Nanobody mutations against a BolA family regulator

The target is a BolA family transcriptional regulator from a Marinimicrobia bacterium, possibly a single domain of it. The site considered here spans helix, strand and loop residues.

Target sequence: MKTFEEILQKLKDHFIDGQVDLENTSSQHMGHNHSGMHLKATICYDGFKGKSTLDCHRMVHNVLKDEIGREIHAITIHTSHNE

Starting nanobody (VHH): EVQLVESGGGVVQPGGSLRLSCAASGFTDRFYDMYWYRQAAGIERELIAAIHDDGDIYYVDSVKGRFTISRDNSENTMYLQMNSLRAEDTGLYYCARLTFPRGSNEALFEIIWGQGTLVTVSS

Predicted structure:
């Protein structure tokens, strides 16, 4: 099981030279039977240029496919690129 | 309200087969990534198979060659065909889905859990 910091580092290692921000949004789920994290990822990366929104989100999902459904219970992904 | 309903669990002998179904309803986007997890007693849920929206398929090593994940888009249903079942396959089987709003610069990857369907492999 990866920690929040390890997940952030995994994203940074993949999206080299990109702006990667990760926010833990789990606070309103504390005290329930939730062992996983609710995250918000914001990634600005030049490799997204020319790709559809779906393809960009799949790229991010593929980086985290081993964590989604285990330590990540929900993630919101925002992708962009500089013009 | 979004819902996932698992079915098809039961008692089967080693070497037997079962087919699990996961009916999805209430989702605004259809047929995004879907997953099968299982939970044996005293163990955390483990991902065992996934079918991605682009058709890529994943299996953990312990089920490769024995389990087949598939999806029927016309019925909004995912399946897990389980062959050559072993005692260690015993557990609660859950389906899960990520959601993916179309037309947005933001996606929500949220795991929506069903209640689970019990598979017992015993002689």
């Amino acid at each position: 099981m990866k920690t929040f910091e390890e997940i952030l580092q995994k994203l940074k290692d993949h999206f080299i030279d990109g702006q990667v921000d990760l926010e833990n949004t789990s606070s309103q789920h504390m005290g329930h039977n939730h062992s996983g994290m609710h995250l918000k990822a914001t990634i600005c990366y030049d490799g997204f240029k020319g790709k559809s929104t779906l393809d960009c989100h799949r790229m991010v999902h593929n980086v985290l496919k081993d964590e989604i459904g285990r330590e990540i219970h929900a993630i919101t992904i925002h992708t962009s690129h500089n013009e | 309200e979004v819902q996932l309903v698992e079915s098809g669990g039961g008692v089967v002998q080693p070497g037997g087969s079962l087919r699990l179904s996961c009916a999805a309803s209430g989702f605004t986007d259809r047929f995004y990534d879907m997953y099968w997890y299982r939970q044996a007693a005293g163990i955390e849920r483990e991902l065992i198979a996934a079918i991605h929206d682009d058709g890529d398929i994943y299996y953990v090593d312990s089920v490769k060659g024995r389990f087949t994940i598939s999806r029927d888009n016309s019925e909004n249903t995912m399946y897990l065909q389980m062959n050559s079942l072993r005692a260690e396959d015993t557990g609660l089987y859950y389906c899960a889905r990520l959601t993916f709003p179309r037309g947005s610069n933001e996606a929500l990857f949220e795991i929506i859990w069903g209640q689970g369907t019990l598979v017992t492999v015993s002689s």

Every structure here, and every gain, loss or tie, is computed rather than measured. Numbering runs sequentially along each chain, not by an antibody scheme. All mutations are in the binder, and each variant is built on and compared with the best design so far, called the reference. At first this is the starting nanobody, which has no reliable predicted placement on the target.

L108->D puts a charge in place of a CDR3 leucine whose contacts are unknown. The variant is predicted to bind worse and is dropped. Its placement is also uncertain, so contacts cannot explain why.

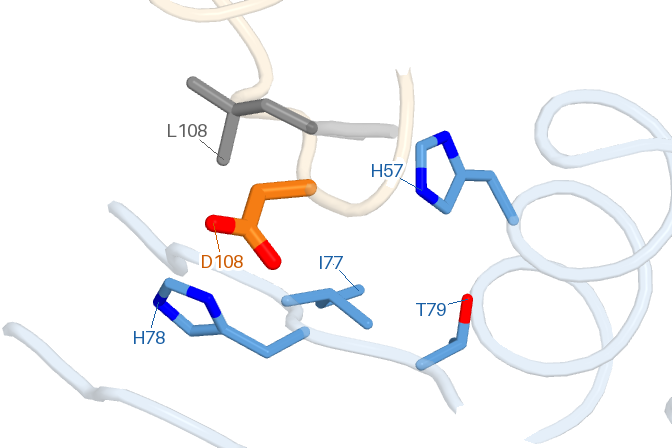
L108->D near target H57, I77, H78 and T79, with the old binder laid onto the new pose, the old side chain gray, the new one orange and target residues blue. Dashes in these pictures mark polar contacts in a single prediction; the description keeps to bonds found in a majority of the models.

D33->H in CDR1 comes with N105->Y and A107->M in CDR3, all at positions without known partners. This variant comes out behind in the prediction. No dependable pose emerges, and no single mutation can be blamed.

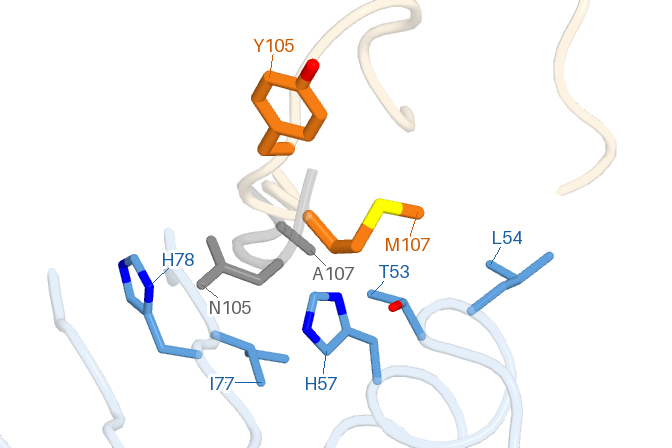
A107->M and N105->Y near target T53, L54, H57, I77 and H78.

F109->W enlarges a CDR3 aromatic ring with no established contacts. The prediction is essentially unchanged, and the binder's position remains unresolved.

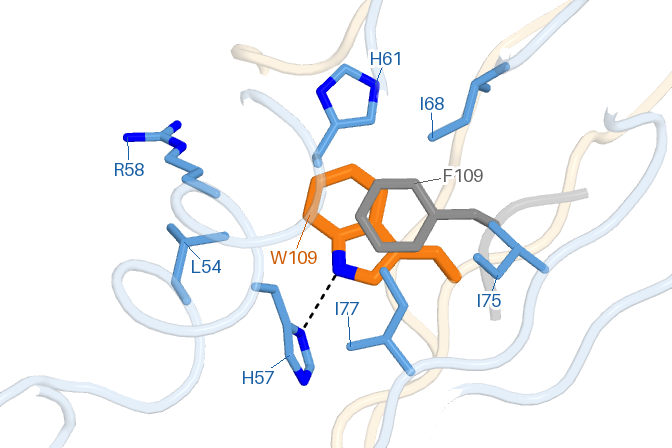
F109->W near target H57, H61, I68, I75 and I77.

D33->T and E106->I remove acidic groups alongside F109->W, again with no known contacts to lose. The variant is about level by the score and still has no settled placement.

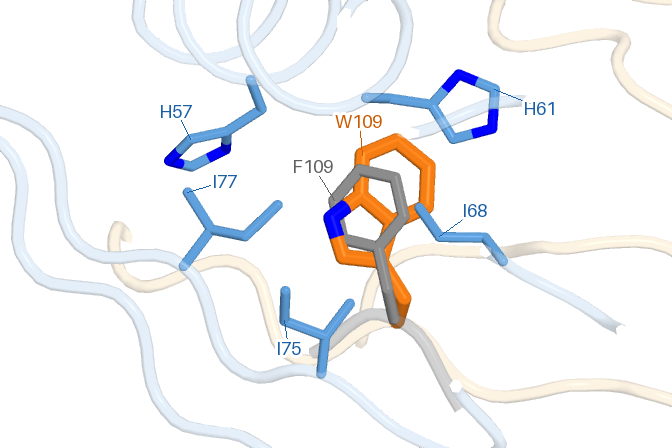
F109->W with target H57, H61, I68, I75 and I77.

N105->A trims a CDR3 asparagine, its partners unknown, to a methyl side chain. The effect is computed to be neutral, so the start remains the reference. The backbone of binder A105 does hydrogen-bond to target H57, a contact that requires no particular side chain.

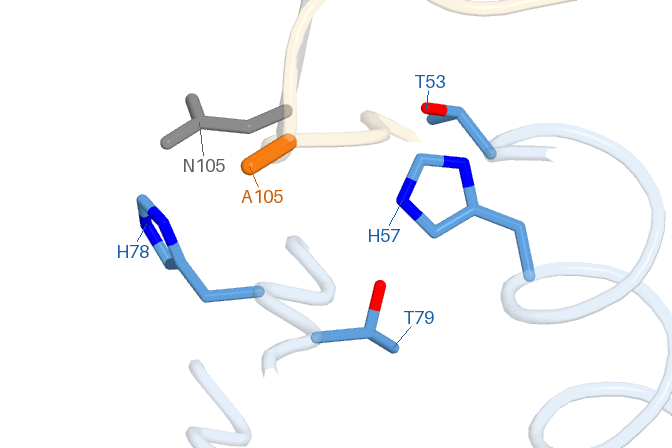
N105->A near target T53, H57, H78 and T79.

S104->G, F109->L and E110->D together alter CDR3 residues with no assigned contacts. The variant is predicted to bind better and becomes the reference. Binder L109 rests against target H61, I75 and I77, and its backbone hydrogen-bonds to that of I75. Binder G104 only grazes target T53 and H57, as binder D110 does target H73 and A74. A flexible, branched leucine may suit the strand's isoleucines better than a ring, but its contribution is not isolated.

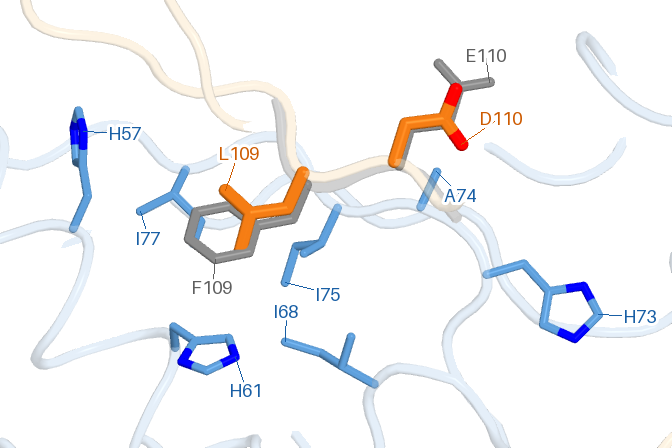
F109->L and E110->D near target H61, H73, A74, I75 and I77.

F31->L changes a CDR1 ring lying on target H61, Y58->R a CDR2 residue brushing target R70, and L98->F a CDR3 residue lightly touching target H61 and I68. The combination is inferior by the score. The pose becomes uncertain, perhaps because packing around target H61 is disturbed.

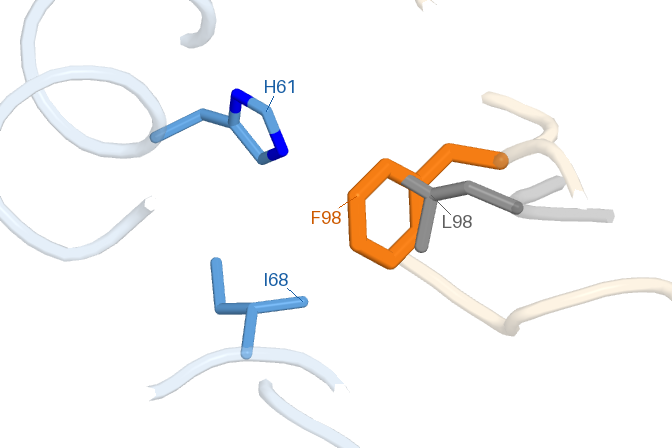
L98->F beside target H61 and I68.

Y58->D, F100->T and N105->L come together. In the reference, binder Y58 skims target R70, binder F100 lies against target L54 and H57, and the backbone of binder N105 hydrogen-bonds to target H57 and the T79 backbone. The variant is predicted to bind far more weakly. It cannot be placed reliably, and losing the ring that covers the target helix is one plausible cause among several.

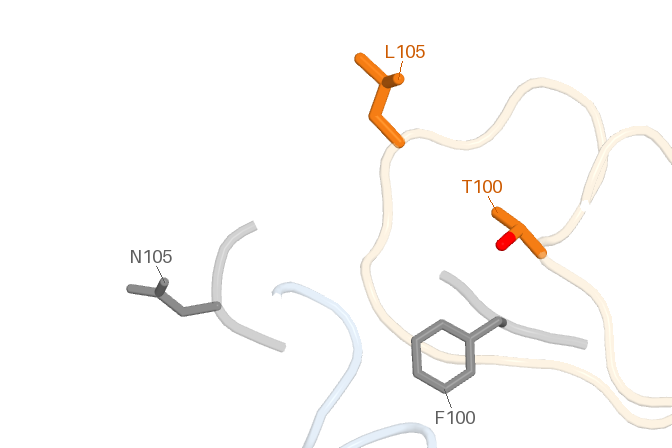
N105->L and F100->T, with the old binder laid onto the new pose and no target residue close enough to draw.

E106->K reverses the charge of a CDR3 residue lying across target T76 and H78. It is computed to be strongly unfavorable. The defined pose disappears, possibly because the new lysine is repelled by nearby target K40.

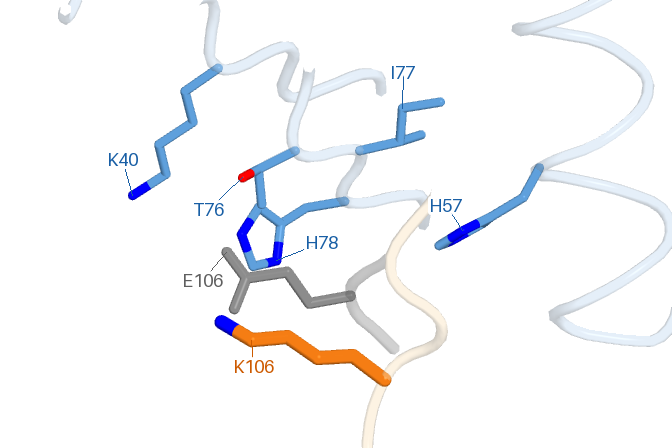
E106->K near target K40, T76 and H78.

N105->S shortens the residue whose backbone bonds to target H57 and T79. The variant comes out far ahead in the prediction and is the new reference. Serine keeps those bonds and adds a side-chain hydrogen bond to target H78. A small polar group probably fits well here: alanine made no difference in the starting background, and bulkier residues have appeared only in losing combinations.

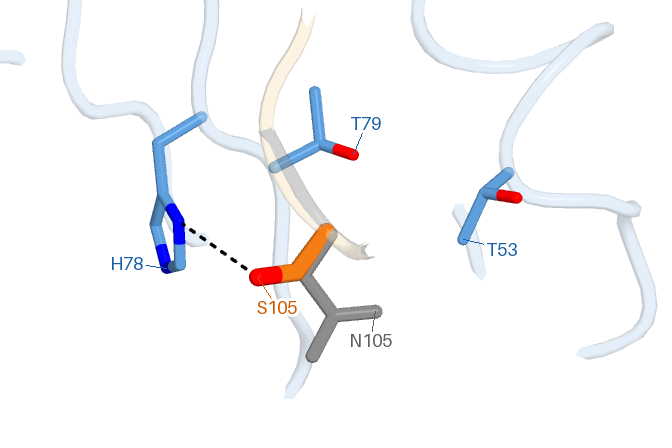
N105->S near target T53, H78 and T79.

D110->E restores the original glutamate where aspartate hardly reaches target H73 and A74. This variant is predicted to bind much more tightly and is carried forward. Binder E110 now sits against target A74, binder I111 gains packing and a backbone-to-backbone hydrogen bond with target H73, and binder D56 meets target K65. The extra methylene may help CDR3 lie along the target strand. The earlier triple mutation thus probably gained in spite of E110->D, a reminder that a winning group can hide a harmful member.

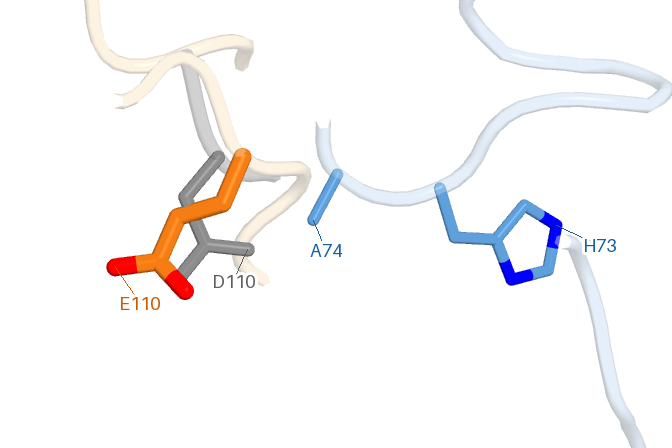
D110->E beside target H73 and A74.

F100->Y adds a hydroxyl to the CDR3 ring nestled among target L54, H57, R58 and H61. The result is far inferior by the score. Tyrosine loses target H57, and packing lapses between binder D56 and target K65 and between binder I111 and target H73. New contacts, including a salt bridge from binder D53 to target R58, do not compensate. Accommodating the hydroxyl seems to shift the wider interface.

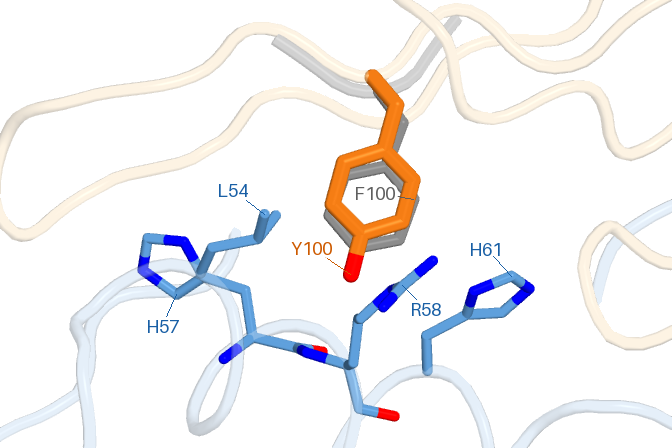
F100->Y among target L54, H57, R58 and H61.

D33->G, S105->I and L108->D replace, respectively, a hydrogen-bond partner of target H61, the serine bonded to target H57, H78 and T79, and a leucine grazing target A74, I75 and T76. The variant falls far behind in the prediction. No trustworthy pose remains. Lost hydrogen bonds could be responsible, as could L108->D, which was unfavorable alone in the starting design.

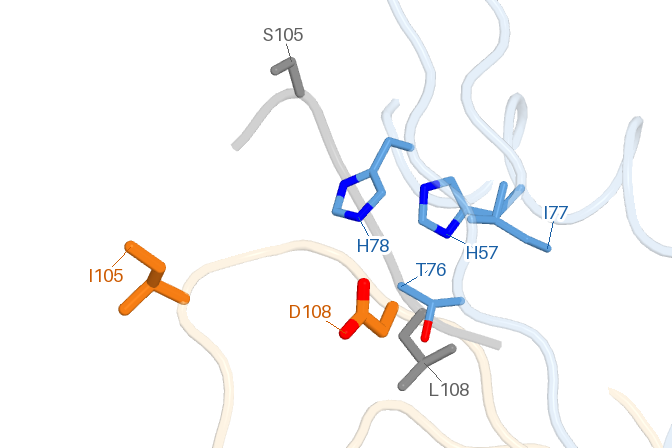
S105->I and L108->D near target H57, T76, I77 and H78, with the old binder laid onto the new pose.

G103->N adds a side chain to a CDR3 glycine whose backbone hydrogen-bonds to target T53. It is predicted to bind much worse. Asparagine finds no lasting partner, binder F100 loses target H61, and binder E106 loses its salt bridge to target K40, although binder R102 picks up target T53 and H57. Glycine may permit a loop shape that asparagine disfavors.

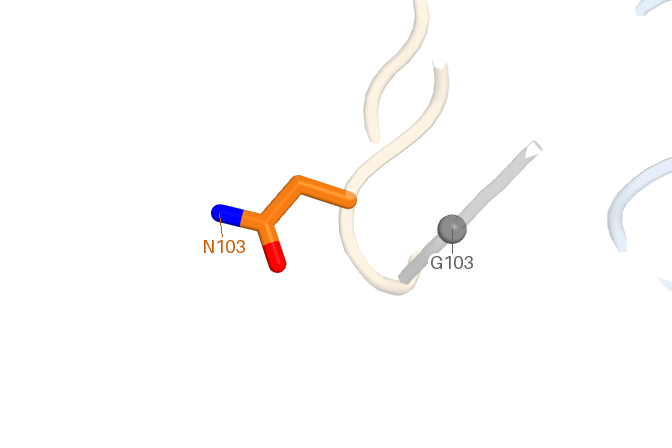
G103->N, with no target residue close enough to draw.

T99->H changes a CDR3 residue that has no consistent contact with the target. The mutation is computed to be highly unfavorable. Histidine makes no such contact either, and while binder R30 gains target L54, binder L98 loses target I68 and binder F100 loses target R58 and H61. Threonine likely matters by positioning its neighbors.

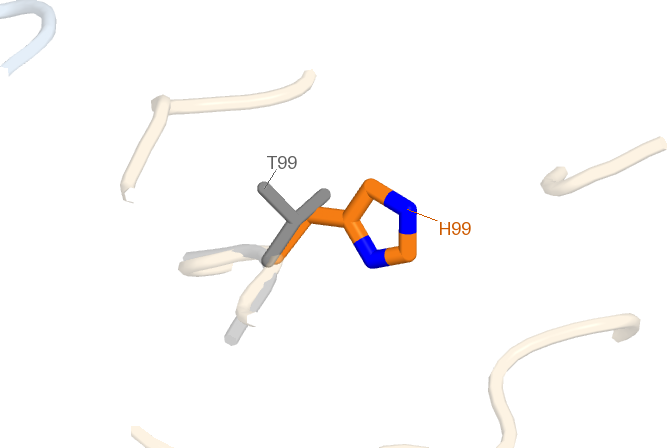
T99->H, with no target residue near enough to show.

F31->I replaces the CDR1 ring that lies against target R58 and H61. The prediction is about even, and the reference stays. Isoleucine keeps only the R58 contact, and binder D56 no longer packs against target K65. An aromatic ring appears dispensable here.

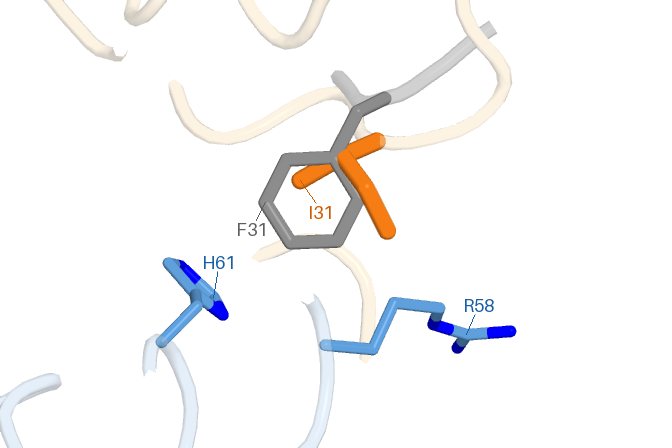
F31->I beside target R58 and H61.

R30->A removes a CDR1 arginine with no stable partner, while F31->I again replaces the ring on target R58 and H61. The pair is superior by the score and becomes the reference. Binder A30 touches target L54 and hydrogen-bonds through its backbone to target R58, and binder I31 reaches both target R58 and H61. Since F31->I alone was neutral, the gain points to R30->A, at least alongside isoleucine. Shedding a long positive side chain may let CDR1 approach the target's arginine. Meanwhile, binder Y37 settles against target G69, and binder S105 trades its earlier bonds for a backbone hydrogen bond to target H78, so serine's value may lie partly in its size.

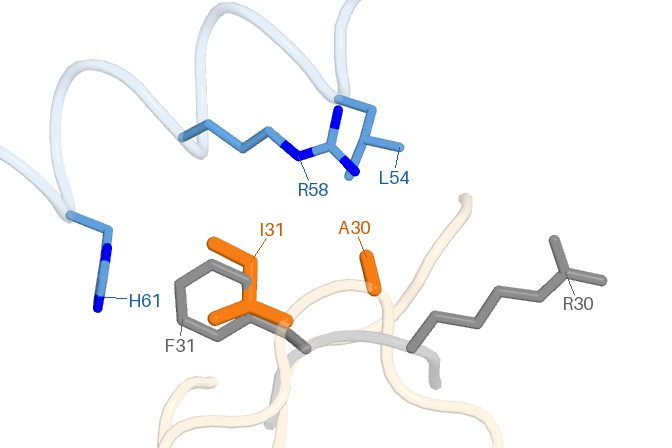
F31->I and R30->A near target L54, R58 and H61.

H52->Y enlarges a CDR2 ring resting on target K65. The variant is predicted to bind far more weakly. Tyrosine still touches that lysine, but binder D56 loses its packing there and binder S105 loses its bond to target H78. The larger ring may crowd this corner and displace the binder.

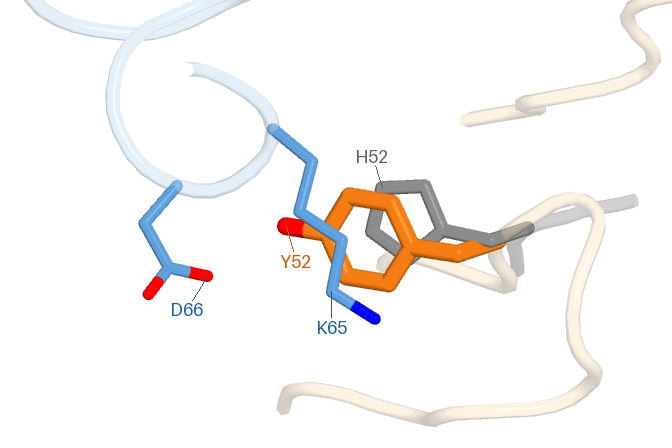
H52->Y beside target K65 and D66.

R102->I puts a hydrophobic residue in place of a CDR3 arginine that only brushes target L54. The change is computed to be neutral and is not kept. Isoleucine has no persistent contact, suggesting that this side chain contributes little.

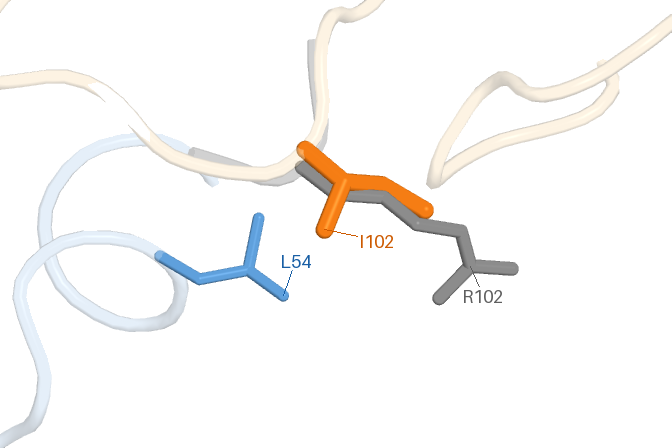
R102->I near target L54.

The best design overall carries R30->A, F31->I, S104->G, N105->S and F109->L. It is predicted to bind far better than the start, with a confidently modelled interface.

Final sequence: EVQLVESGGGVVQPGGSLRLSCAASGFTDAIYDMYWYRQAAGIERELIAAIHDDGDIYYVDSVKGRFTISRDNSENTMYLQMNSLRAEDTGLYYCARLTFPRGGSEALLEIIWGQGTLVTVSS

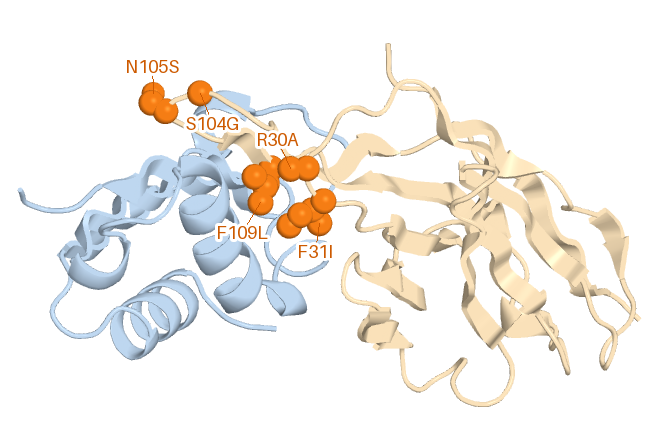
The final complex, with the target pale blue, the binder pale orange and side chains that differ from the start as orange spheres.

The predictions favor a CDR3 that runs along the target's strand, with binder A107, L109 and I111 pairing backbone to backbone with target I77, I75 and H73. Around that pairing, they favor binder phenylalanine at 100 against the helix, leucine at 109 between helix and strand, a small serine at 105, glutamate at 106 for target K40, and glutamate over aspartate at 110.

In CDR1, the favored binder has a small residue at 30, a hydrophobic one at 31, and D33 bonded to target H61. In CDR2, binder H52 rests on target K65 while binder D54 and D56 form salt bridges to it. Binder framework residues Y37, E44, L47 and W113 meet target G69, S35, R70 and H73, respectively, though no variant tests them.

The predictions argue against a positive charge at binder position 106, aspartate at 108, and tyrosine at 52 or 100. They also favor keeping binder T99 and G103, which offer the target no side-chain contact but probably hold the loop in shape.